Fitting a nanobody to a charged helix on a phage protein

How does a binder grip a surface where greasy side chains sit among charged ones? On this target, a phage protein from Pseudomonadota, the site centres on a helix that mixes isoleucines with acidic residues and a lysine. Covering the isoleucines also takes water away from their charged neighbours, which then need new partners. Every structure and outcome here is computed, and none is measured.

The target sequence: MQKLTLDYIKSLIVNADYQRFGDALTVCVLTLKNGFTVTGESACINKADFDADIGQKIAYDNAVEKIWQLEGYLAVQRKYEAAL

The starting nanobody (VHH): QVQLVESGGGSVQAGGSLRLSCAASGQTFIIKSMGWFRQAPGKEREGVAALFIASGSTYYADSVKGRFTVSLDNAKNTVYLQMNSLKPEDTALYYCAAADRNSYGIFSPESYDYWGQGTQVTVSA

Structure prediction before any mutation:
């Protein structure tokens, strides 16, 4: 079974969209090669700490984490099915 | 519960290089972000580098940009800090830190819950 790598996970992403809502919330929507989408968000509690670039990176990081979970599940499911 | 152990500190002449390691153990799957901090005698602890684990995104303090590089070895649960072109002002006790969340205050010590004991870096003129 091929090991999951960050390069492979990133290779699945074909588009990233960002939307800011007010001064505190950033949402990232990642579109994958198969058309599936995942979202990630960031909320800045302390406005003095707000940074638009960091907010996008947090939202992106949270969305990418979902891809890791999906691919991890898929790898285990494929191994299970192969042993039937 | 996460434990962090730094290594790789030492003495080097200005212009030299060192690579610090931060080995994580315990419930490492909860870690979403890591940071490198340093504290010189009589100074406040300051952030020098930060890493978001899932995406590999990195940030650097202006004082170290272009000289320091953070990297992650997932197989070993270890984060590295490669320090090149070292200056006497880089002399400090270096700490790695980790959190189970990503925070806007990437260089704020309050953003991190788990800390190593530190490793000393000394850069002589």
């Amino acid at each position: 079974m091929q090991k999951l790598t960050l390069d492979y996970i990133k290779s699945l992403i074909v588009n990233a969209d960002y939307q800011r809502f007010g001064d505190a919330l950033t949402v990232c929507v990642l579109t994958l090669k198969n058309g599936f989408t995942v979202t990630g968000e960031s909320a800045c509690i302390n406005k003095a700490d707000f940074d638009a670039d960091i907010g996008q990176k947090i939202a992106y990081d949270n969305a990418v984490e979902k891809i890791w979970q999906l691919e991890g599940y898929l790898a285990v499911q494929r191994k299970y099915e192969a042993a039937l | 519960q996460v434990q962090l152990v730094e290594s790789g500190g030492g003495s080097v002449q200005a212009g030299g290089s060192l690579r610090l390691s931060c080995a994580a153990s315990g419930q490492t799957f909860i870690i979403k972000s890591m940071g490198w901090f340093r504290q010189a005698p009589g100074k406040e602890r300051e952030g020098v580098a930060a890493l978001f684990i899932a995406s590999g995104s990195t940030y650097y303090a202006d004082s170290v940009k272009g000289r320091f590089t953070v990297s992650l070895d997932n197989a070993k649960n270890t984060v590295y800090l490669q320090m090149n072109s070292l200056k006497p002002e880089d002399t400090a006790l270096y700490y790695c830190a980790a959190a189970d969340r990503n925070s806007y205050g990437i260089f704020s010590p309050e953003s991190y819950d788990y800390w190593g004991q530190g490793t000393q870096v000394t850069v002589s003129a």

Numbering runs sequentially along each chain, not by an antibody scheme. Each design is built on the incumbent, the best design so far, and compared with it. All replacements are in the binder.

What happens with Ile53Leu in CDR2 and Ile106Leu in CDR3?

Prediction: Binding is essentially unchanged in the model, and the starting design remains the incumbent. Either isomer at 53 only grazes the target's Asp61, and either at 106 rests against the target's Ile54. The binder's Tyr104 loses touch with target Asp49 at no evident cost.

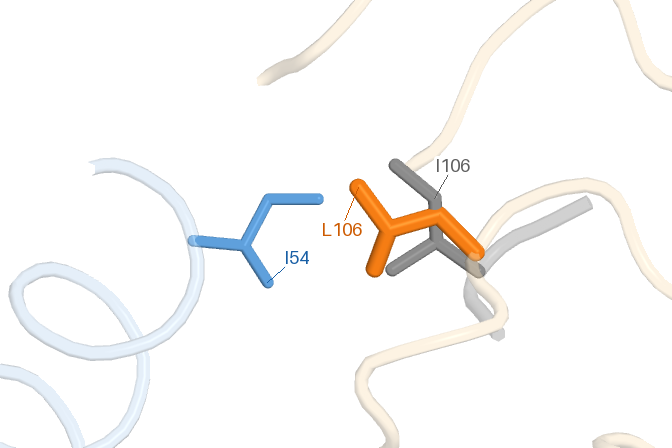
Ile106Leu beside target Ile54, with the old side chain gray, the new one orange and the target blue. These views use one predicted model apiece and draw its polar contacts as dashes; only those that persist from model to model count as bonds in the text.

Can arginine stand in for a CDR2 tyrosine, as in Tyr59Arg?

Prediction: The replacement is predicted to weaken binding greatly. Tyr59 hydrogen-bonds to the target's Asp53 and lies against its Ile54 and Lys57. The variant cannot be placed reliably on the target, so losing the ring and putting a positive charge near Lys57 are only plausible causes.

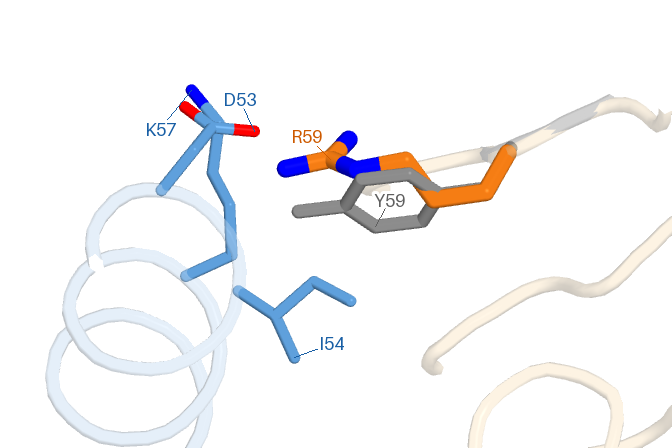
Tyr59Arg laid onto the earlier design's pose, with target Asp53, Ile54 and Lys57.

What does Ser103Tyr do in CDR3?

Prediction: Modelled affinity decreases. Serine skims the target's Ile54 and Ile58, while tyrosine skims only Ile58. The ring apparently adds bulk without finding a surface to cover.

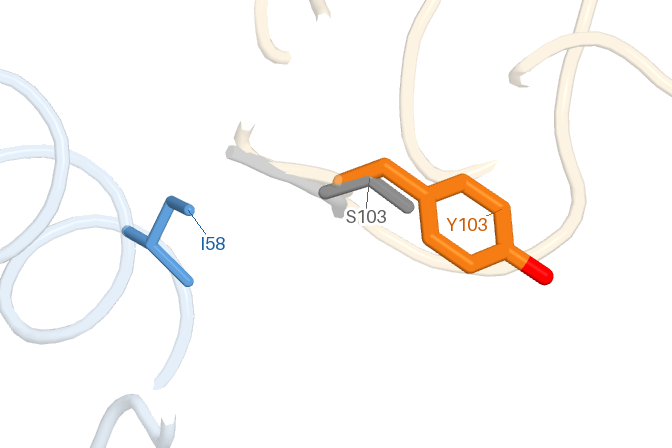
Ser103Tyr near target Ile58.

How does the binder fare with Lys32Arg in CDR1 and Asn102Leu in CDR3?

Prediction: The pair is predicted to strengthen binding, and this design becomes the incumbent. Lys32 forms a salt bridge with the target's Glu65, whereas Arg32 bridges to its Asp61, hydrogen-bonds to Asn62 and lies along Glu65. Leu102 keeps the contact with target Ile58 and trades a hydrogen bond to Asp61 for simple packing. Arginine's broad charged group may take over the polar role at Asp61, but neither replacement can be credited alone.

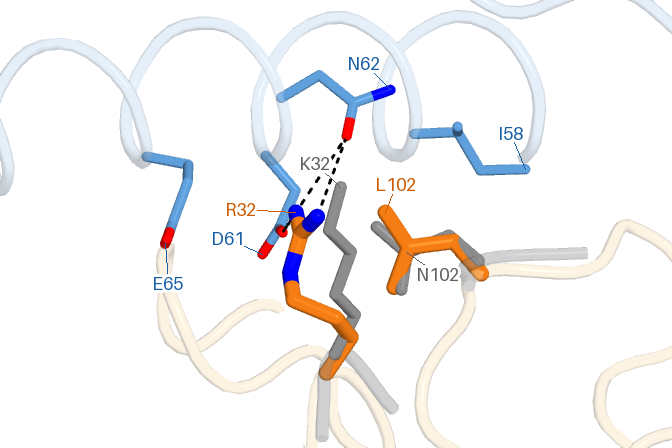
Asn102Leu and Lys32Arg with target Ile58, Asp61, Asn62 and Glu65.

What follows from combining Arg32Glu with Ile106Val?

Prediction: Computed affinity decreases sharply. Glu32 keeps none of arginine's interactions with the target's Asp61, Asn62 and Glu65, while Val106 still reaches target Ile54. Repulsion between acids is the likelier cause, though the smaller valine may contribute.

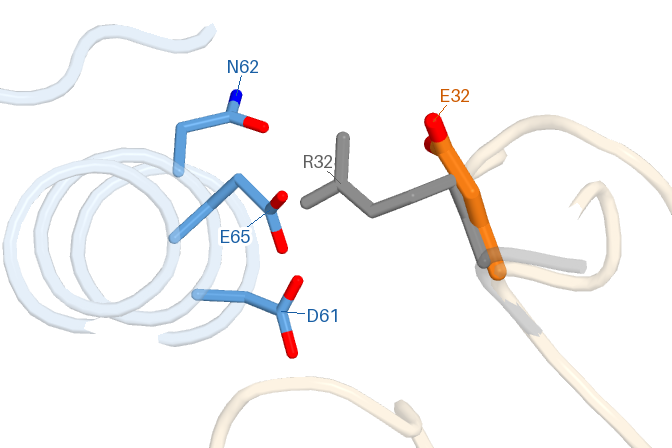
Arg32Glu with target Asp61, Asn62 and Glu65.

Does Arg101Val in CDR3 make a difference?

Prediction: It is predicted to be harmful. Neither side chain makes lasting contact with the target, so the contacts do not explain the loss.

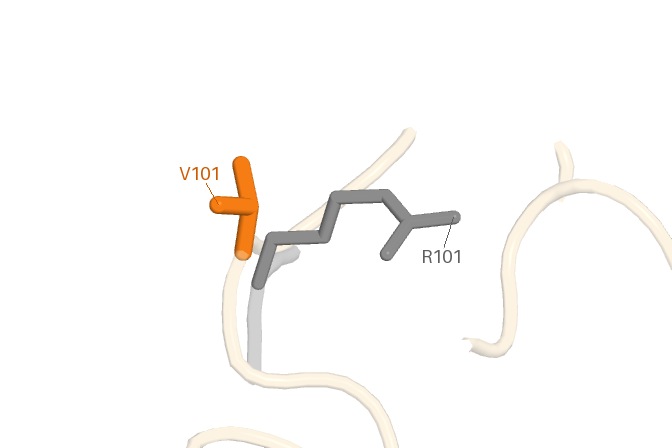
Arg101Val, with no target residue close enough to draw.

What about Ser33Ala, which removes a hydroxyl from CDR1?

Prediction: Modelled binding is reduced. Neither serine nor alanine engages the target consistently. The hydroxyl might support the loop's shape, but the contacts offer no evidence.

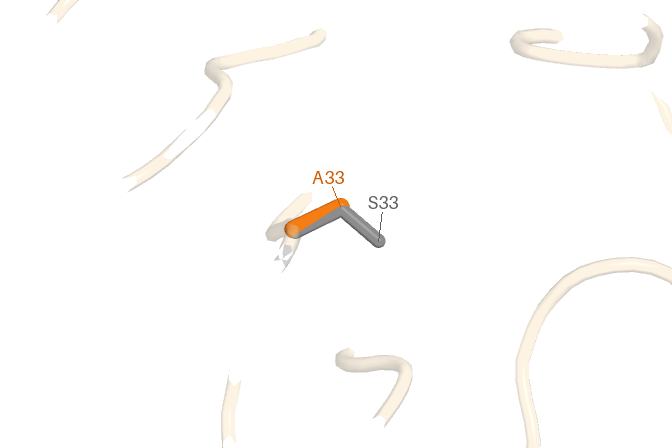
Ser33Ala, with no target residue within drawing range.

How does a larger ring in CDR2, Phe52Trp, suit the helix?

Prediction: Tryptophan is predicted to weaken binding. Both rings cover the target's Lys57, Ile58 and Asp61. However, the binder's Ala54 loses its backbone hydrogen bond to Asp61, and its Ser55 parts from target Val64. The extra bulk may displace the loop, outweighing a new salt bridge from Arg32 to target Glu65.

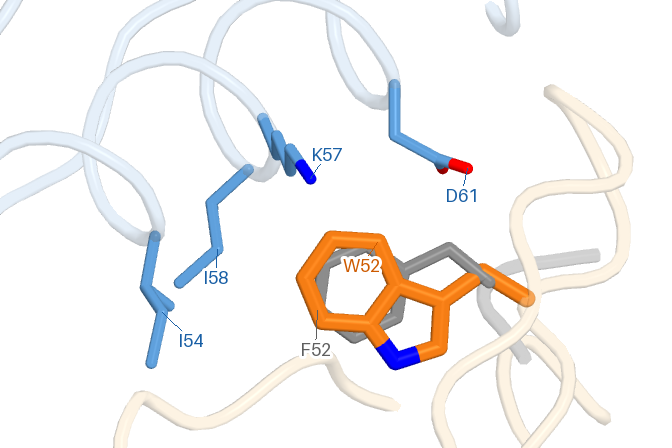
Phe52Trp with target Ile54, Lys57, Ile58 and Asp61.

What if CDR2 takes Ser55Asp and Gly56Leu together?

Prediction: Expected binding is greatly reduced. Ser55 makes backbone hydrogen bonds with the target's Lys10 and Asp61, bonds to Asp61 through its hydroxyl too, and nestles against Tyr60 and Val64. Asp55 exchanges all this for a salt bridge with target Lys57, and Leu56 loses glycine's faint touch on target Leu6. Contacts shift elsewhere as well, with the binder's Phe52 moving from target Ile58 to Ile54. An acid beside Asp61 may force this rearrangement, although the replacements are not separated.

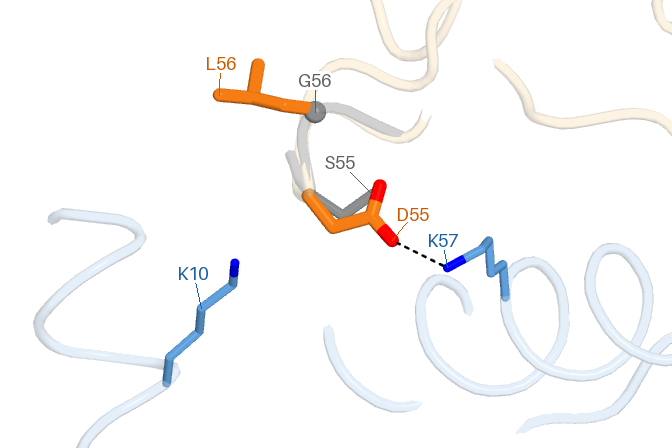
Ser55Asp and Gly56Leu with target Lys10 and Lys57, the old binder laid onto the new pose.

Where do Arg32Lys and Phe52Leu lead?

Prediction: Together they are predicted to be very harmful. Lys32 returns to the target's Glu65, giving up Asp61 and Asn62. Leu52 still meets the target's Lys57 and Asp61 but no longer reaches Ile58. Both the polar and the hydrophobic loss could matter.

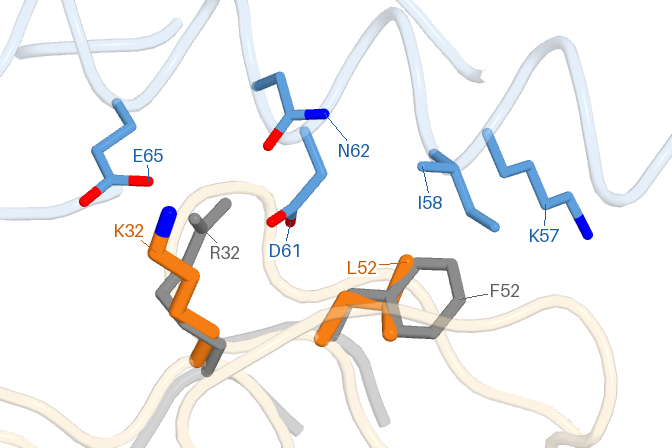
Phe52Leu and Arg32Lys with target Lys57, Ile58, Asp61, Asn62 and Glu65.

How is a positive charge in CDR2, Ser55Lys, received?

Prediction: Modelled affinity decreases steeply. No trustworthy bound arrangement emerges to compare with serine's hydrogen bonds to the target's Lys10 and Asp61. Since the aspartate design also fares badly, small size and a well-placed hydroxyl probably count for more here than either charge.

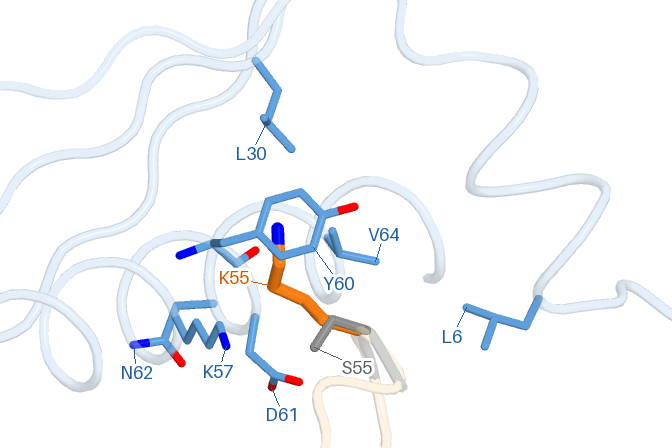
Ser55Lys laid onto the earlier design's pose, among target residues including Lys57, Tyr60, Asp61 and Val64.

What is the effect of Ala54His, one position earlier?

Prediction: Histidine is predicted to weaken binding. Position 54 keeps its backbone hydrogen bonds with the target's Asp61 and Trp68, and its contact with Glu65. Next door, Ser55 loses its backbone bond with target Lys10, while Arg32 switches from packing to a salt bridge at target Glu65. The ring may unsettle the CDR2 turn, which added Tyr104 contacts with target Asp49 and Asp51 do not offset.

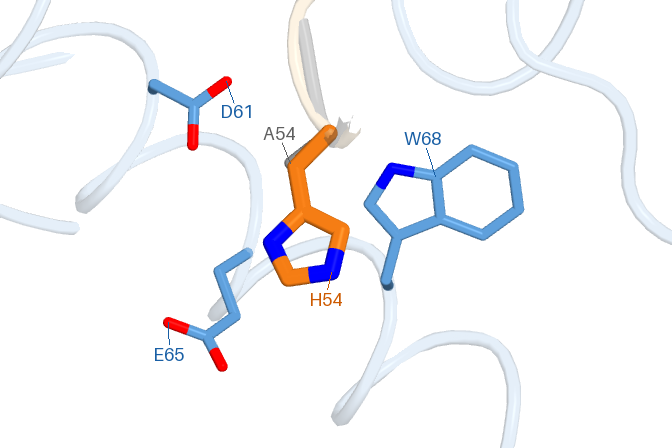
Ala54His with target Asp61, Glu65 and Trp68.

What comes of giving a CDR3 glycine a long side chain, Gly105Arg?

Prediction: Computed affinity increases, and Arg105 joins the incumbent. Glycine has no persistent contact with the target, whereas arginine reaches its Asp49. A positive group plausibly suits this acidic spot, though the model shows packing and no salt bridge.

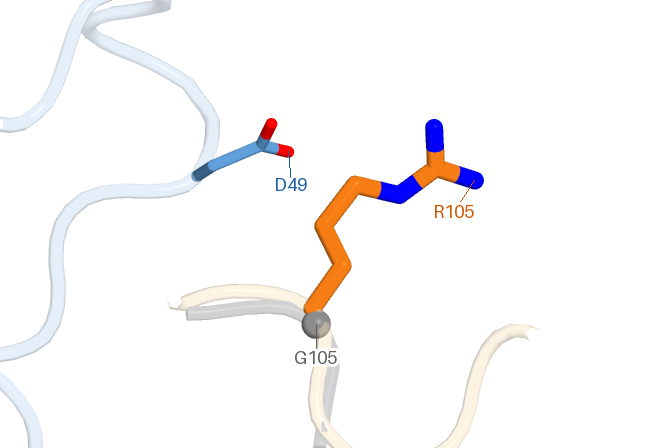
Gly105Arg beside target Asp49.

Does the added methyl group of Ser57Thr in CDR2 matter?

Prediction: It is predicted to be helpful, and Thr57 is carried forward. Both side chains lean on the target's Lys57. Elsewhere, Tyr59 gains its hydrogen bond to target Asp53 and Tyr104 its contact with target Asp51, both also seen in the starting design. The branched threonine may steady the loop and so help the binder seat itself.

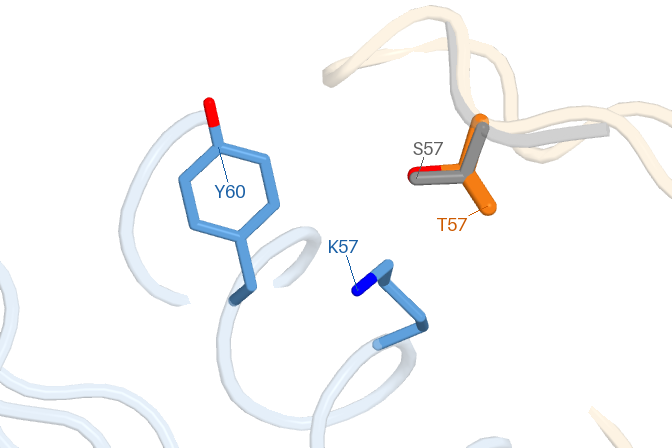
Ser57Thr with target Lys57 and Tyr60.

What happens when Phe29Ser in CDR1 accompanies Leu102Asn?

Prediction: Expected binding is about the same, so the incumbent stays. Position 29 holds no regular contact with the target in either form. Asn102 still touches target Ile58 and recovers its hydrogen bond to target Asp61, whose backbone now also bonds to Arg32. Position 102 seems to accept either residue, hinting that arginine matters more in the earlier Lys32Arg and Asn102Leu pair.

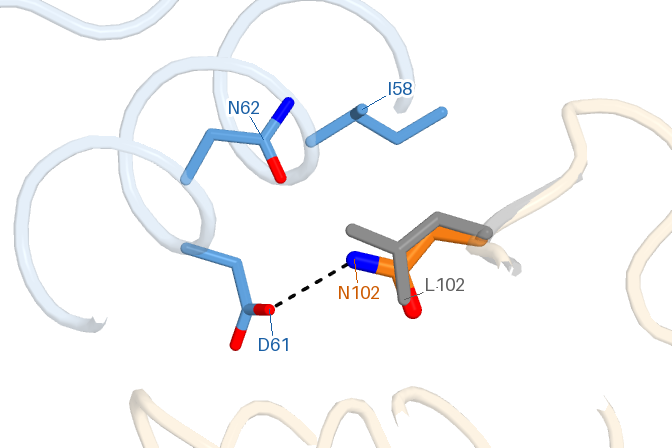
Leu102Asn with target Ile58, Asp61 and Asn62.

How do Gly56Asn and Tyr59Gln perform in CDR2?

Prediction: The pair is predicted to weaken binding. Asn56 settles against the target's Leu6, and both Gln59 and the binder's Thr58 gain hydrogen bonds with target Lys57. Gone are tyrosine's bond to target Asp53 and its cover over Ile54 and Lys57. Taken with Tyr59Arg, this suggests that flexible polar side chains substitute poorly for the ring, though Asn56 may share the blame.

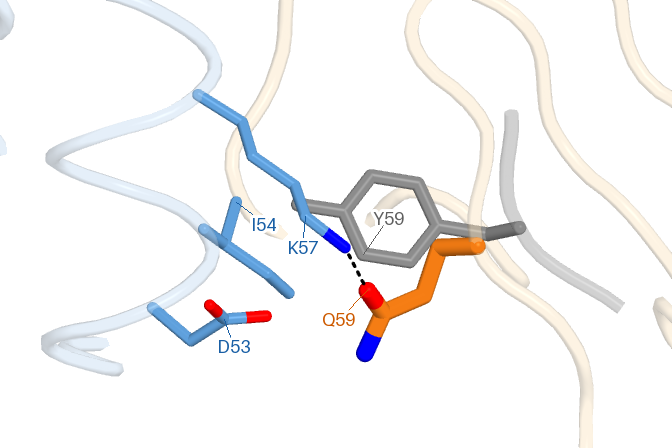
Tyr59Gln with target Asp53, Ile54 and Lys57.

What does a ring hydroxyl change in Phe52Tyr?

Prediction: Modelled affinity decreases. The ring still lies across the target's Lys57, Ile58 and Asp61, but the binder's Tyr59 loses its hydrogen bond to target Asp53. As with tryptophan, enlarging phenylalanine seems to disturb its neighbours.

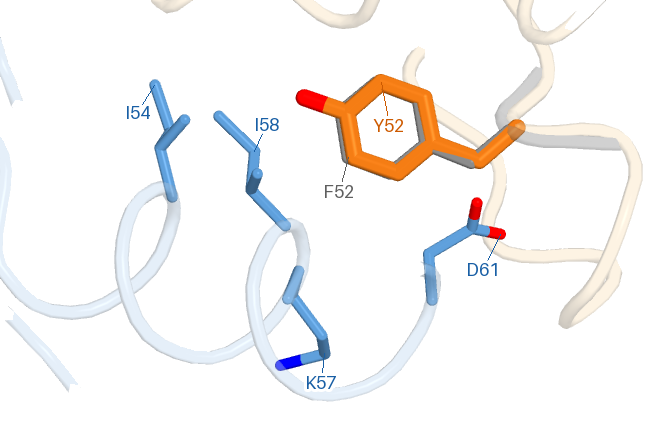
Phe52Tyr with target Ile54, Lys57, Ile58 and Asp61.

Can lysine take the place of a CDR3 tyrosine, as in Tyr104Lys?

Prediction: Computed binding is reduced. Tyr104 hydrogen-bonds to the target's Ser42 and fits among its Cys44, Asp49, Phe50, Asp51, Ile54, Gly55 and Ile58. Lysine retains only the isoleucines. Despite the nearby acids, this recess appears to prefer a broad ring with a hydroxyl to a slender charged chain.

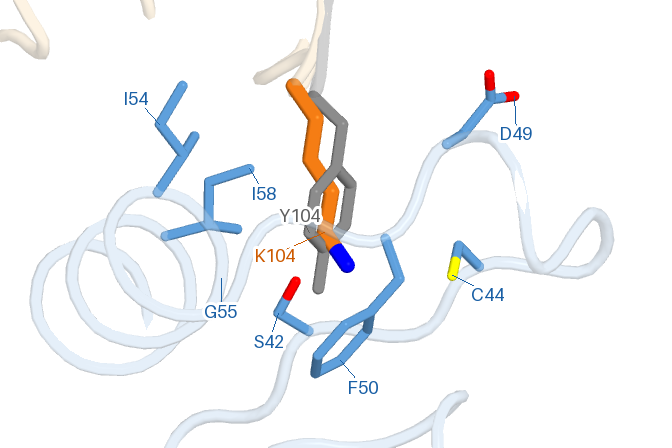
Tyr104Lys with target Ser42, Cys44, Asp49, Phe50, Ile54, Gly55 and Ile58.

What does an aromatic side chain bring in Ile106Phe?

Prediction: The replacement is predicted to be harmless but offers no clear gain, so it is not kept. Phenylalanine meets target Ile54 just as isoleucine does. Changes elsewhere may cancel out: Arg32 gains a salt bridge with target Glu65, for example, while Tyr59 loses its bond to target Asp53.

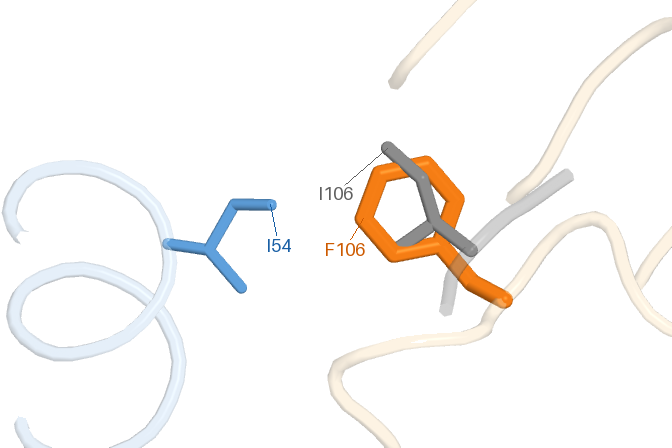
Ile106Phe beside target Ile54.

The best design overall carries Lys32Arg, Ser57Thr, Asn102Leu and Gly105Arg. Its predicted binding is greatly improved over the start, and its interface is modelled with confidence.

Its sequence: QVQLVESGGGSVQAGGSLRLSCAASGQTFIIRSMGWFRQAPGKEREGVAALFIASGTTYYADSVKGRFTVSLDNAKNTVYLQMNSLKPEDTALYYCAAADRLSYRIFSPESYDYWGQGTQVTVSA

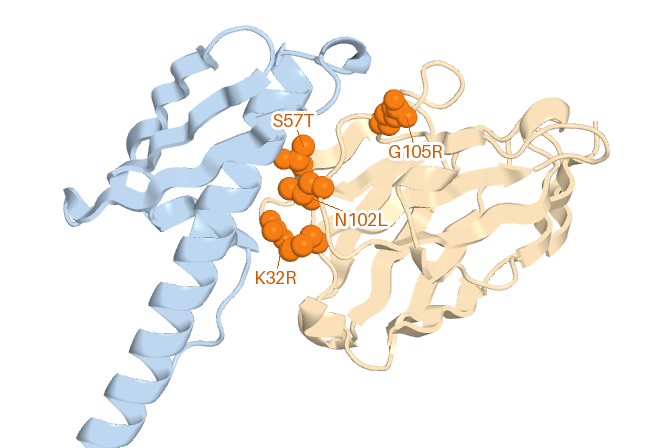
The whole final complex, with the target pale blue, the binder pale orange and the side chains that differ from the start as orange spheres.

The predictions favor a binder that lays aromatic rings over the target's Ile54, Lys57 and Ile58. Phenylalanine suits binder position 52 better than larger rings do, and tyrosines at 59 and 104 combine packing with hydrogen bonds to the target's Asp53 and Ser42. Small residues, Ala54 and Ser55, let the CDR2 backbone bond closely around target Asp61, and threonine is preferred to serine at binder position 57.

Beside the target's acids, the predictions favor arginine: at 105 near Asp49, and probably at 32 near Asp61 and Glu65. There is more freedom at 102, where leucine or asparagine appears to serve, and at 106, which accepts isoleucine, leucine or phenylalanine. They argue against an acid at 32, either charge at 55, added bulk at 54 or 103, and flexible polar chains in place of the tyrosines. They also favor keeping the binder's Ser33 and Arg101, although neither holds on to the target directly.